Nanobody variants against a Bacillaceae uridine kinase

Target sequence: MDNKVIVIGAVAGGGKTTITNHLVNCFTNAKALYFDDYDFDGPNDIISWVNNGADYNDWDLQPLLADVNVLKDRYRFIIVDYPFAYQNKQLSPLIDLAVFIDTPLDIALARRILRDDQNKLTEQIFTDLGHYLDAGRDGYTQMLKCIKPNSDVVINGCQSVKAITDEIIMHMMRSNVDHC

Starting nanobody sequence: QVQLVESGGGVVQPGRSLRLSCAASGSNYVILGMGWYRQAPGKQRELVASILTRSGITNYADSVKGRFTISRDNSKNTMYLQMNSLKPEDTAVYYCYANAVKKPQFFFGTSDQYWGQGTQVTVSS

Here is the predicted structure of the unmutated complex.
């Protein structure tokens, strides 16, 4: 009964997985879940989806919802690497705190390339950058418009992992008190 | 997974034309770019032509500029390489490739690269 679901959002490369991992390791009674570990039913054409208003309810998150409900019986904190904040009706009723890590798009892009593209052909990296400019950036701009302001807490993503994590923990403890 | 099937290879005389096709199939992927590499015996695989799916921006190797044209039919998810004024130096196995991201990822991550099995083009008298 005294458990909390904390969701950590950011644009890709913005730090949400790193922060989720660090935060869960701060507690013995916490467990992490990751949006990208699931094979959800959702929009087949993300570009068209963004252009048509980016309805975050077009995603069927039932597999994640099921895991959250199982973990609520076992852990005080359930920390979810999760990009939608309160915008999806399936998960929003379970969320106690939505955090958005606000990393500038250029820094997030650089971090993603350095993390993911070390063994890729130059043509592949150019393909990815071309697509980012053609369409992908619009998707992240939509997220900054609709997800960031929908979050309870917005934290500067250019800080150290420790500074970001300490700030999140402060809000987690306040939110826990507020449920008294 | 993306699966790529090339067709249109064959044996032709110098100065003639061939049209290669590459049909892409698979579920849960968005194709971001496609193109052709070729490999002659004893040589390294080299880029021939590429096309970005959305913008249509093309790139060509210097050795094929003005003779080869890459194009894409979005309705059939098929890419073509029109090869005009063929020379013996164009003899190679031609490989179709695609750079794609998995659906339904929320937004665009790093693409994975997929390859066809290759089709032989032989230009000889």
């Amino acid at each position: 009964m005294d458990n909390k679901v904390i969701v950590i959002g950011a644009v890709a490369g913005g730090g949400k997985t790193t922060i989720t991992n660090h935060l869960v390791n701060c507690f013995t009674n916490a467990k992490a879940l990751y949006f990208d570990d699931y094979d959800f039913d959702g929009p087949n054409d993300i570009i068209s989806w963004v252009n048509n208003g980016a309805d975050y309810n077009d995603w069927d998150l039932q597999p994640l919802l099921a895991d959250v409900n199982v973990l609520k019986d076992r852990y005080r904190f359930i920390i979810v690497d999760y990009p939608f904040a309160y915008q999806n009706k399936q998960l929003s009723p379970l969320i106690d705190l939505a955090v958005f890590i606000d990393t500038p798009l250029d820094i997030a892009l650089a971090r993603r390339i350095l993390r993911d593209d070390q063994n890729k052909l130059t043509e592949q990296i150019f393909t990815d950058l071309g697509h980012y400019l053609d369409a992908g950036r619009d998707g992240y701009t939509q997220m900054l418009k609709c997800i960031k302001p929908n979050s309870d807490v917005v934290i500067n993503g250019c800080q150290s992992v420790k500074a970001i994590t300490d700030e999140i923990i402060m809000h987690m403890m306040r939110s826990n008190v507020d449920h008294c | 997974q993306v699966q790529l099937v090339e067709s249109g290879g064959g044996v032709v005389q110098p100065g003639r034309s061939l049209r290669l096709s590459c049909a892409a199939s698979g579920s849960n992927y968005v194709i971001l770019g496609m193109g052709w590499y070729r490999q002659a015996p004893g040589k390294q695989r080299e880029l021939v032509a590429s096309i970005l799916t959305r913008s249509g921006i093309t790139n060509y190797a210097d050795s094929v500029k003005g003779r080869f044209t890459i194009s894409r039919d979005n309705s059939k998810n098929t890419m073509y390489l029109q090869m005009n004024s063929l020379k013996p130096e164009d003899t190679a196995v031609y490989y179709c490739y695609a750079n794609a991201v998995k659906k339904p990822q929320f937004f665009f991550g790093t693409s994975d690269q997929y390859w066809g099995q290759g089709t032989q083009v032989t230009v000889s008298s």

The site combined hydrophobic target residues, including Phe40, Ile46, Val50, Trp59 and Tyr140, with acidic ones such as Asp39 and Asp41 and a helical stretch from Glu123 to His131. The starting nanobody engaged it mainly through CDR3. Residues are numbered sequentially along each chain, without an antibody numbering scheme. Every structure was computed, and every verdict on binding was drawn from those models rather than measured.

Variant 1. Arg54Ser in CDR2 came with Lys103Pro and Phe106Tyr in CDR3. On the target, Arg54 had touched Ile47, Lys103 had met Asn44, and Phe106 had rested on Pro83, Phe84 and Met143. The variant was expected to bind about as well as the start, which remained the running best. Ser54 made little contact, while Pro103 reached target Ile46 and Trp59, and Tyr106 moved to Ile46 and His131. Gains and losses may have cancelled.

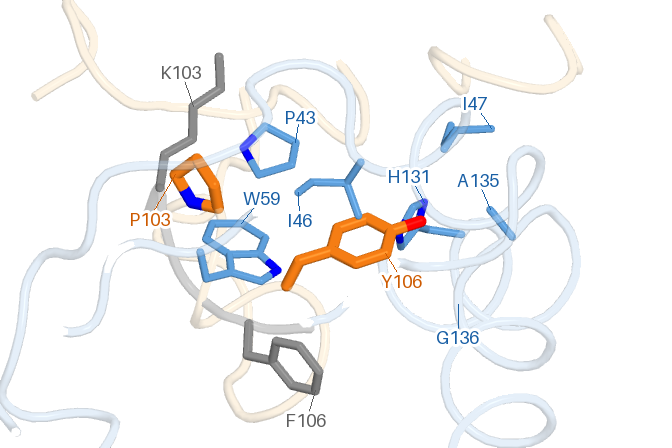
Phe106Tyr and Lys103Pro near target Ile46, Trp59 and His131, with old side chains gray, new ones orange and target residues blue. Here and below, any dashes link polar atoms that lie close in one sampled model; some don't hold up in repeat predictions, and the text doesn't count them.

Variant 2. Gln105Pro, Phe107Leu and Asp112Asn all lay in CDR3. Gln105 and Asp112 had only grazed the target, whereas Phe107 had sat among its Ile46, Trp49, Val50, Gly139, Tyr140 and Met143. Predicted binding hardly changed, and the swaps were dropped. Leu107 touched just target Tyr56 and Gly139, and Asn112 had no stable partner. New packing, including Pro105 on target Trp59, possibly compensated.

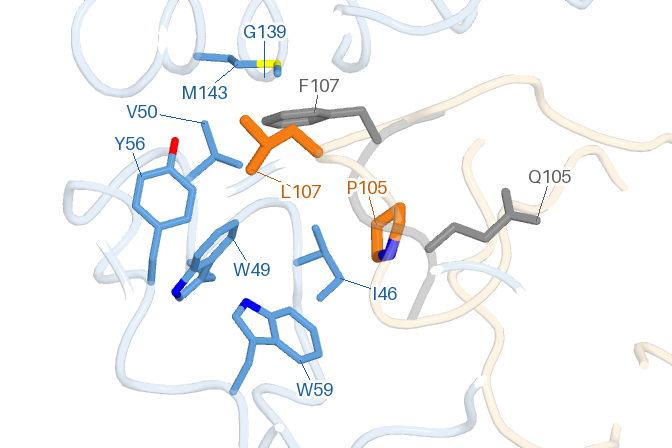
Phe107Leu and Gln105Pro near target Val50, Tyr56, Trp59 and Gly139.

Variant 3. The swaps were Asn99Gln, Phe108Ala and Ser111Lys, all in CDR3. Asn99 had brushed the target's Glu123 helix, Phe108 had packed against its Ile47, Ala135 and Gly136, and Ser111 had hydrogen-bonded to its Lys120, Gln124 and Asp128. A weaker binder was expected, so the start stayed. No reliable pose emerged. Losing a ring or crowding a small polar site could each have hurt.

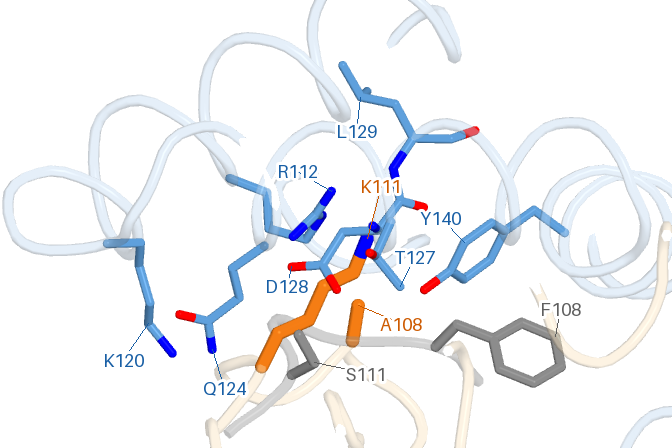
Phe108Ala and Ser111Lys laid onto the earlier pose, near target Lys120, Gln124, Asp128 and Tyr140.

Variant 4. Asn28Arg changed a CDR1 residue with no lasting contact, and Phe108Gln removed the ring beside target Ile47. This pair was expected to be a stronger binder and became the running best. In a shifted pose, Arg28 formed a salt bridge with target Asp41 and a hydrogen bond to the Phe40 backbone, while Gln108 hydrogen-bonded to target Asp36. A positive charge plausibly suited this acidic loop, though neither swap was tested alone.

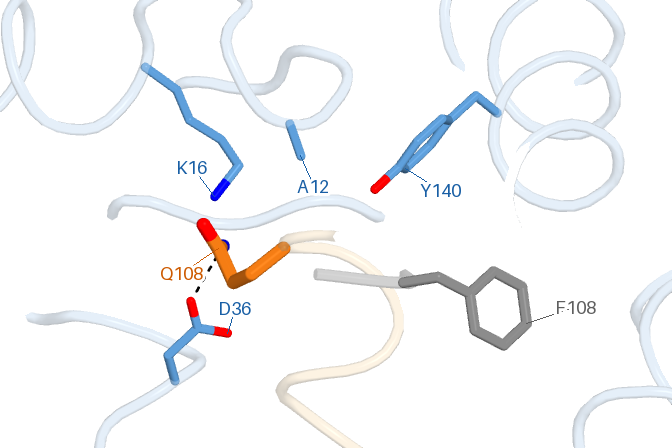
Phe108Gln near target Lys16, Asp36 and Tyr140.

Variant 5. Asn99Glu and Phe106Leu replaced residues that now lay against target His131 and Ile46, respectively. The result was expected to be a much weaker binder and was discarded. The model settled on no dependable pose. An added acid near the target's Glu123 and Asp128 may have been repelled, and leucine offered less surface than the ring.

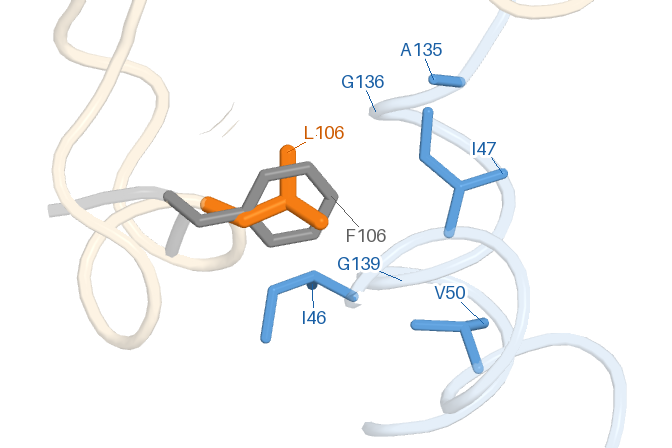
Phe106Leu near target Ile46, Val50 and Ala135.

Variant 6. Arg54Ala and Gln113Ala shortened two polar side chains. Arg54 had made a salt bridge with target Asp138 and a hydrogen bond to Asn51, and Gln113, in CDR3, had bonded to target Gln124. The expectation was a weaker binder, leaving variant 4 in place. All three interactions vanished, a likely cause, although the nanobody backbone at 54 still bonded to target Asp134.

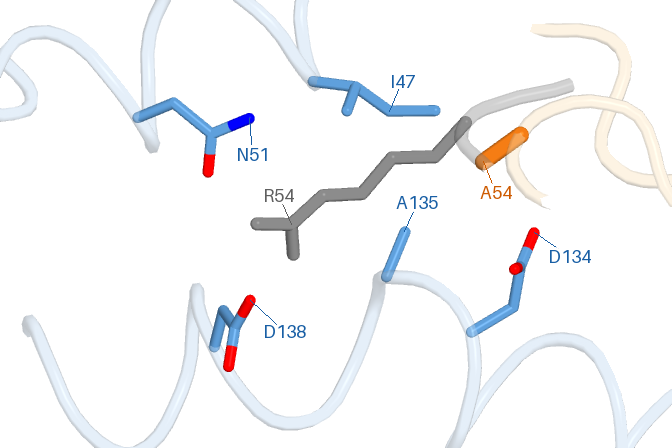
Arg54Ala near target Asn51, Asp134 and Asp138.

Variant 7. In CDR1, Ile31Asp and Gly33Gln altered residues that had only skimmed target Ile47 and His131. A far weaker binder was expected, and neither swap was kept. No trustworthy pose was found, and such slight earlier contacts did not explain the loss.

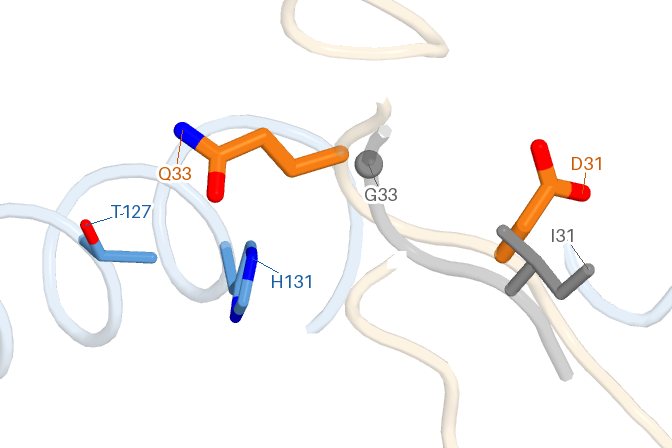
Gly33Gln and Ile31Asp near target Thr127 and His131.

Variant 8. Pro104Phe and Gln108Phe put two rings into CDR3. Pro104 had touched target Phe35 and Phe40, and Gln108 had bonded to Asp36. Expected to be a much stronger binder, this variant became the running best. The pose shifted, with Phe104 nestled among target Phe35, Tyr38, Asp39, Phe40 and Trp59. The restored Phe108 lay against target Tyr56, Gly139 and Tyr140. Filling two aromatic patches probably drove the gain.

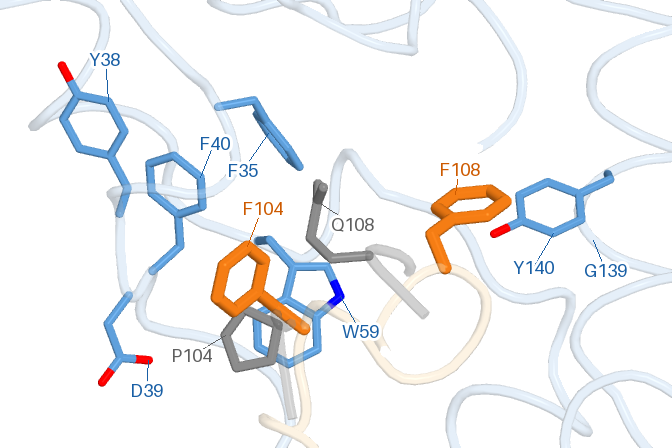
Pro104Phe and Gln108Phe near target Phe35, Phe40, Trp59 and Tyr140.

Variant 9. Val30Met in CDR1 accompanied Phe106His and Phe108Ile. Val30 had touched target Ile46, Phe106 had sat among Ile46, Val50, His131 and Ala135, and Phe108 had lain by Tyr56 and Tyr140. The trio was rejected as a much weaker predicted binder. The pose moved, taking Met30 to target Asp45 and Ile47, His106 to Pro83 and Phe84, and Ile108 to Ile47. The smaller CDR3 side chains perhaps could not hold the earlier arrangement.

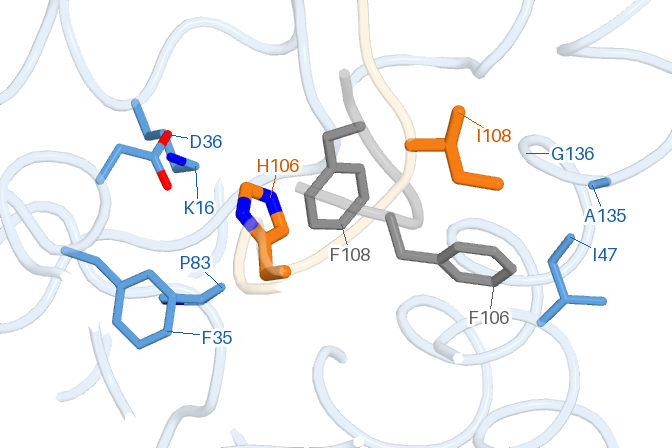
Phe106His and Phe108Ile near target Ile47, Pro83 and Ala135.

Variant 10. Gln105Asn shortened a side chain hydrogen-bonded to target Asp36, and Phe106Asp replaced the ring beside target Ile46 and Val50. This was expected to be a far weaker binder, so variant 8 stood. No credible pose resulted. Burying a carboxylate in a largely hydrophobic pocket would probably have been costly.

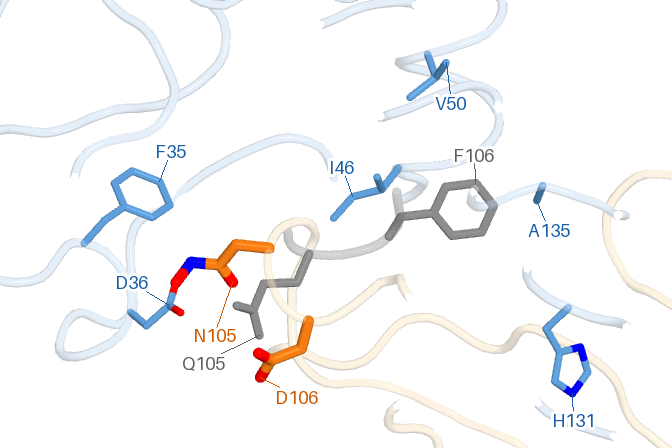
Gln105Asn and Phe106Asp near target Asp36, Ile46, Val50 and His131.

Variant 11. Lys103Arg, Gln105Leu and Phe106Tyr came together. Lys103 had bonded to the target's Asn44 backbone and lain along Ile46 and Trp59, while Gln105 and Phe106 sat as just described. A stronger binder was expected, and all three swaps were carried forward. Arg103 kept that packing and hydrogen-bonded to target Asn44 and the Pro43 backbone. Leu105 covered target Phe35 and Asp36, and Tyr106 kept the old ring's contacts. The added bonding and hydrophobic cover may both have helped.

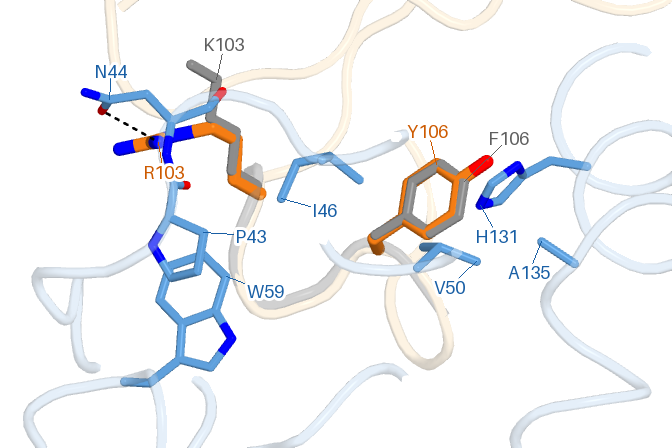
Phe106Tyr and Lys103Arg near target Pro43, Asn44, Ile46, Trp59 and His131.

Variant 12. Leu52Asn changed a CDR2 residue resting on target Thr127, and Tyr106Phe removed the hydroxyl from the ring beside target His131. The variant was expected to be an equally strong binder and was not adopted. Asn52 lost the contact, but Phe106 matched the tyrosine's. The hydroxyl thus seemed dispensable, pointing to the other two swaps for variant 11's gain.

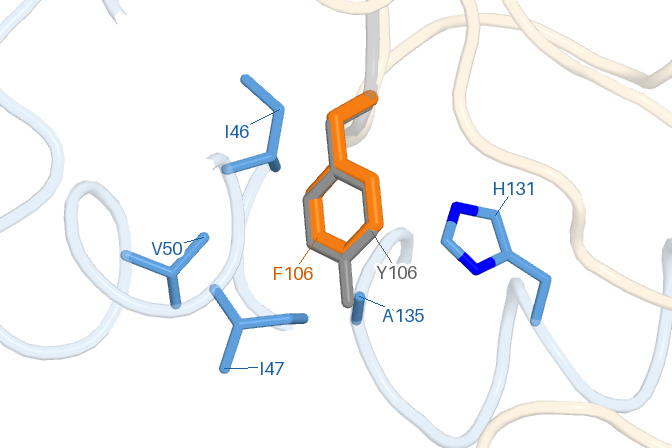
Tyr106Phe near target Ile46, Val50, His131 and Ala135.

Variant 13. Tyr106Ile removed that ring, and Gln113Phe replaced a residue bonded to target Glu123 and lying against Gln124. The prediction was for a much weaker binder, and variant 11 remained. Ile106 reached only target Ile46. Phe113 kept the packing but lost the hydrogen bond, and nanobody Tyr97 also let go of Glu123. An underfilled pocket and lost polar contacts probably shared the blame.

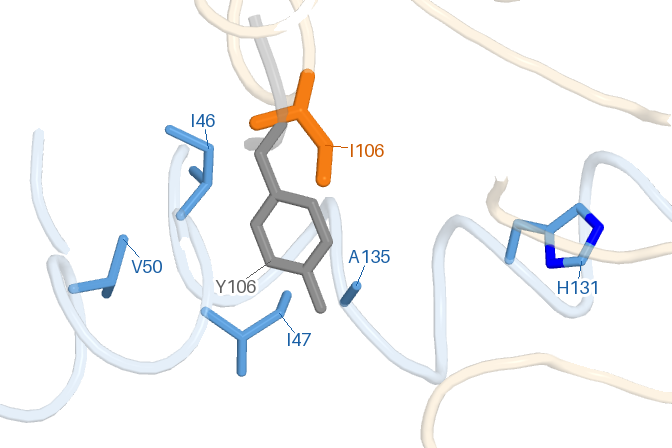
Tyr106Ile near target Ile46, Val50, His131 and Ala135.

Variant 14. The swaps were Arg28Lys, Leu105Ala and, in CDR3, Thr110Arg. Arg28 had gripped the target's Asp39 to Asp41 loop, Leu105 had covered Phe35 and Asp36, and Thr110 had touched Arg112 and Asp128. The set was expected to be a weaker binder and was dropped. Lys28 kept both salt bridges but lost the hydrogen bonds to the target backbone, and Ala105 lost contact. Arg110 paired with target Asp116 and Asp117 but approached Arg112 and Lys120, where repulsion may have offset the benefit.

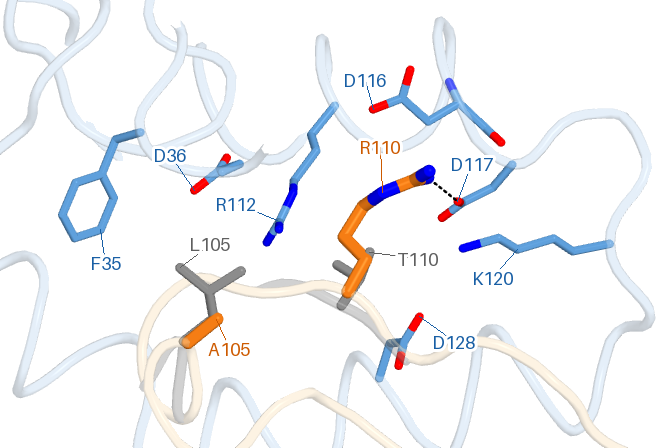
Thr110Arg and Leu105Ala near target Phe35, Arg112, Asp116, Asp117 and Lys120.

Variant 15. Arg103Tyr replaced the residue bonded to target Pro43 and Asn44, and Gly109His enlarged a CDR3 residue that had grazed target His131. A much weaker binder was expected, and the running best was unchanged. In a displaced pose, Tyr103 still packed on target Ile46 and Trp59, and His109 met Tyr132. The contacts gave no clear cause, though the loop may have needed glycine's flexibility.

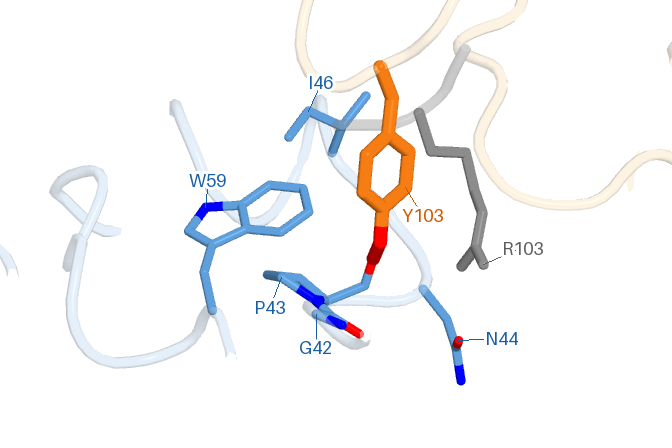
Arg103Tyr near target Gly42, Pro43, Asn44, Ile46 and Trp59.

Variant 16. Gly33Leu, Asn99Phe and Val101Ile added hydrophobic bulk to CDR1 and CDR3. Gly33 had brushed target Thr127, Asn99 had hydrogen-bonded to Glu123 and Thr127, and Val101 had had no regular partner. The variant was expected to be a stronger binder and became the running best. Leu33 lay against target Glu123, Phe99 spanned Leu121, Glu123, Gln124 and Thr127, and Ile101 reached His131. Broader cover of this helix apparently outweighed the lost hydrogen bonds.

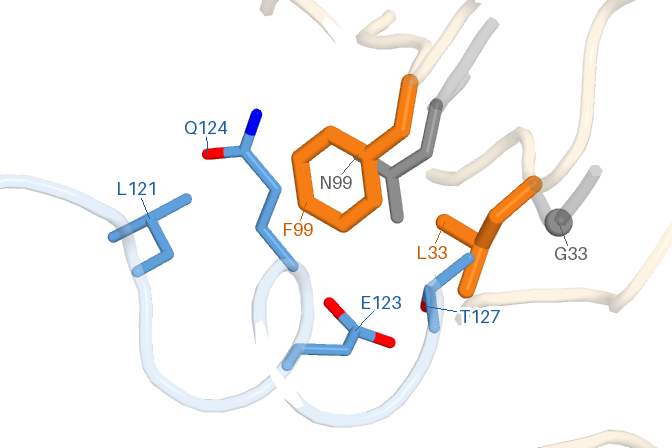
Asn99Phe and Gly33Leu near target Leu121, Glu123, Gln124 and Thr127.

Variant 16 was the best overall, expected to be a much stronger binder than the start, with a confidently modelled interface. It carried Asn28Arg, Gly33Leu, Asn99Phe, Val101Ile, Lys103Arg, Pro104Phe, Gln105Leu and Phe106Tyr.

Final sequence: QVQLVESGGGVVQPGRSLRLSCAASGSRYVILLMGWYRQAPGKQRELVASILTRSGITNYADSVKGRFTISRDNSKNTMYLQMNSLKPEDTAVYYCYAFAIKRFLYFFGTSDQYWGQGTQVTVSS

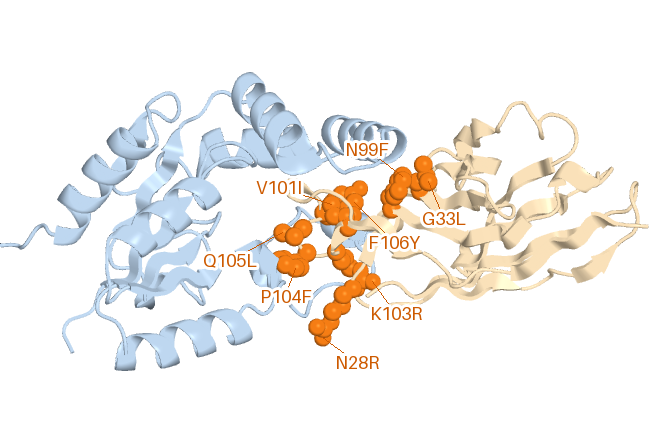
The final complex, with the target pale blue, the nanobody pale orange and side chains that differ from the start as orange spheres.

The predictions favored an aromatic CDR3 core: Phe104 against target Phe35, Phe40 and Trp59, Phe or Tyr at 106 against Ile46, Val50 and His131, and Phe108 against Tyr56 and Tyr140. Phe107 packed alongside, though leucine was tolerated there early on. Around this core they favored Arg28 at the target's acidic loop, Arg103 by its Asn44, Leu105 on its Phe35, and hydrophobic residues at 33, 99 and 101 along its Glu123 to His131 helix. Nanobody Ser111 and Gln113 supplied hydrogen bonds to target Gln124.

Variants with Leu, Ile, His or Asp at 106, acids at 31 or 99, bulk at 109, or positive charge at 110 or 111 were all predicted to be weaker binders. Because swaps always came in groups, these preferences remained inferences.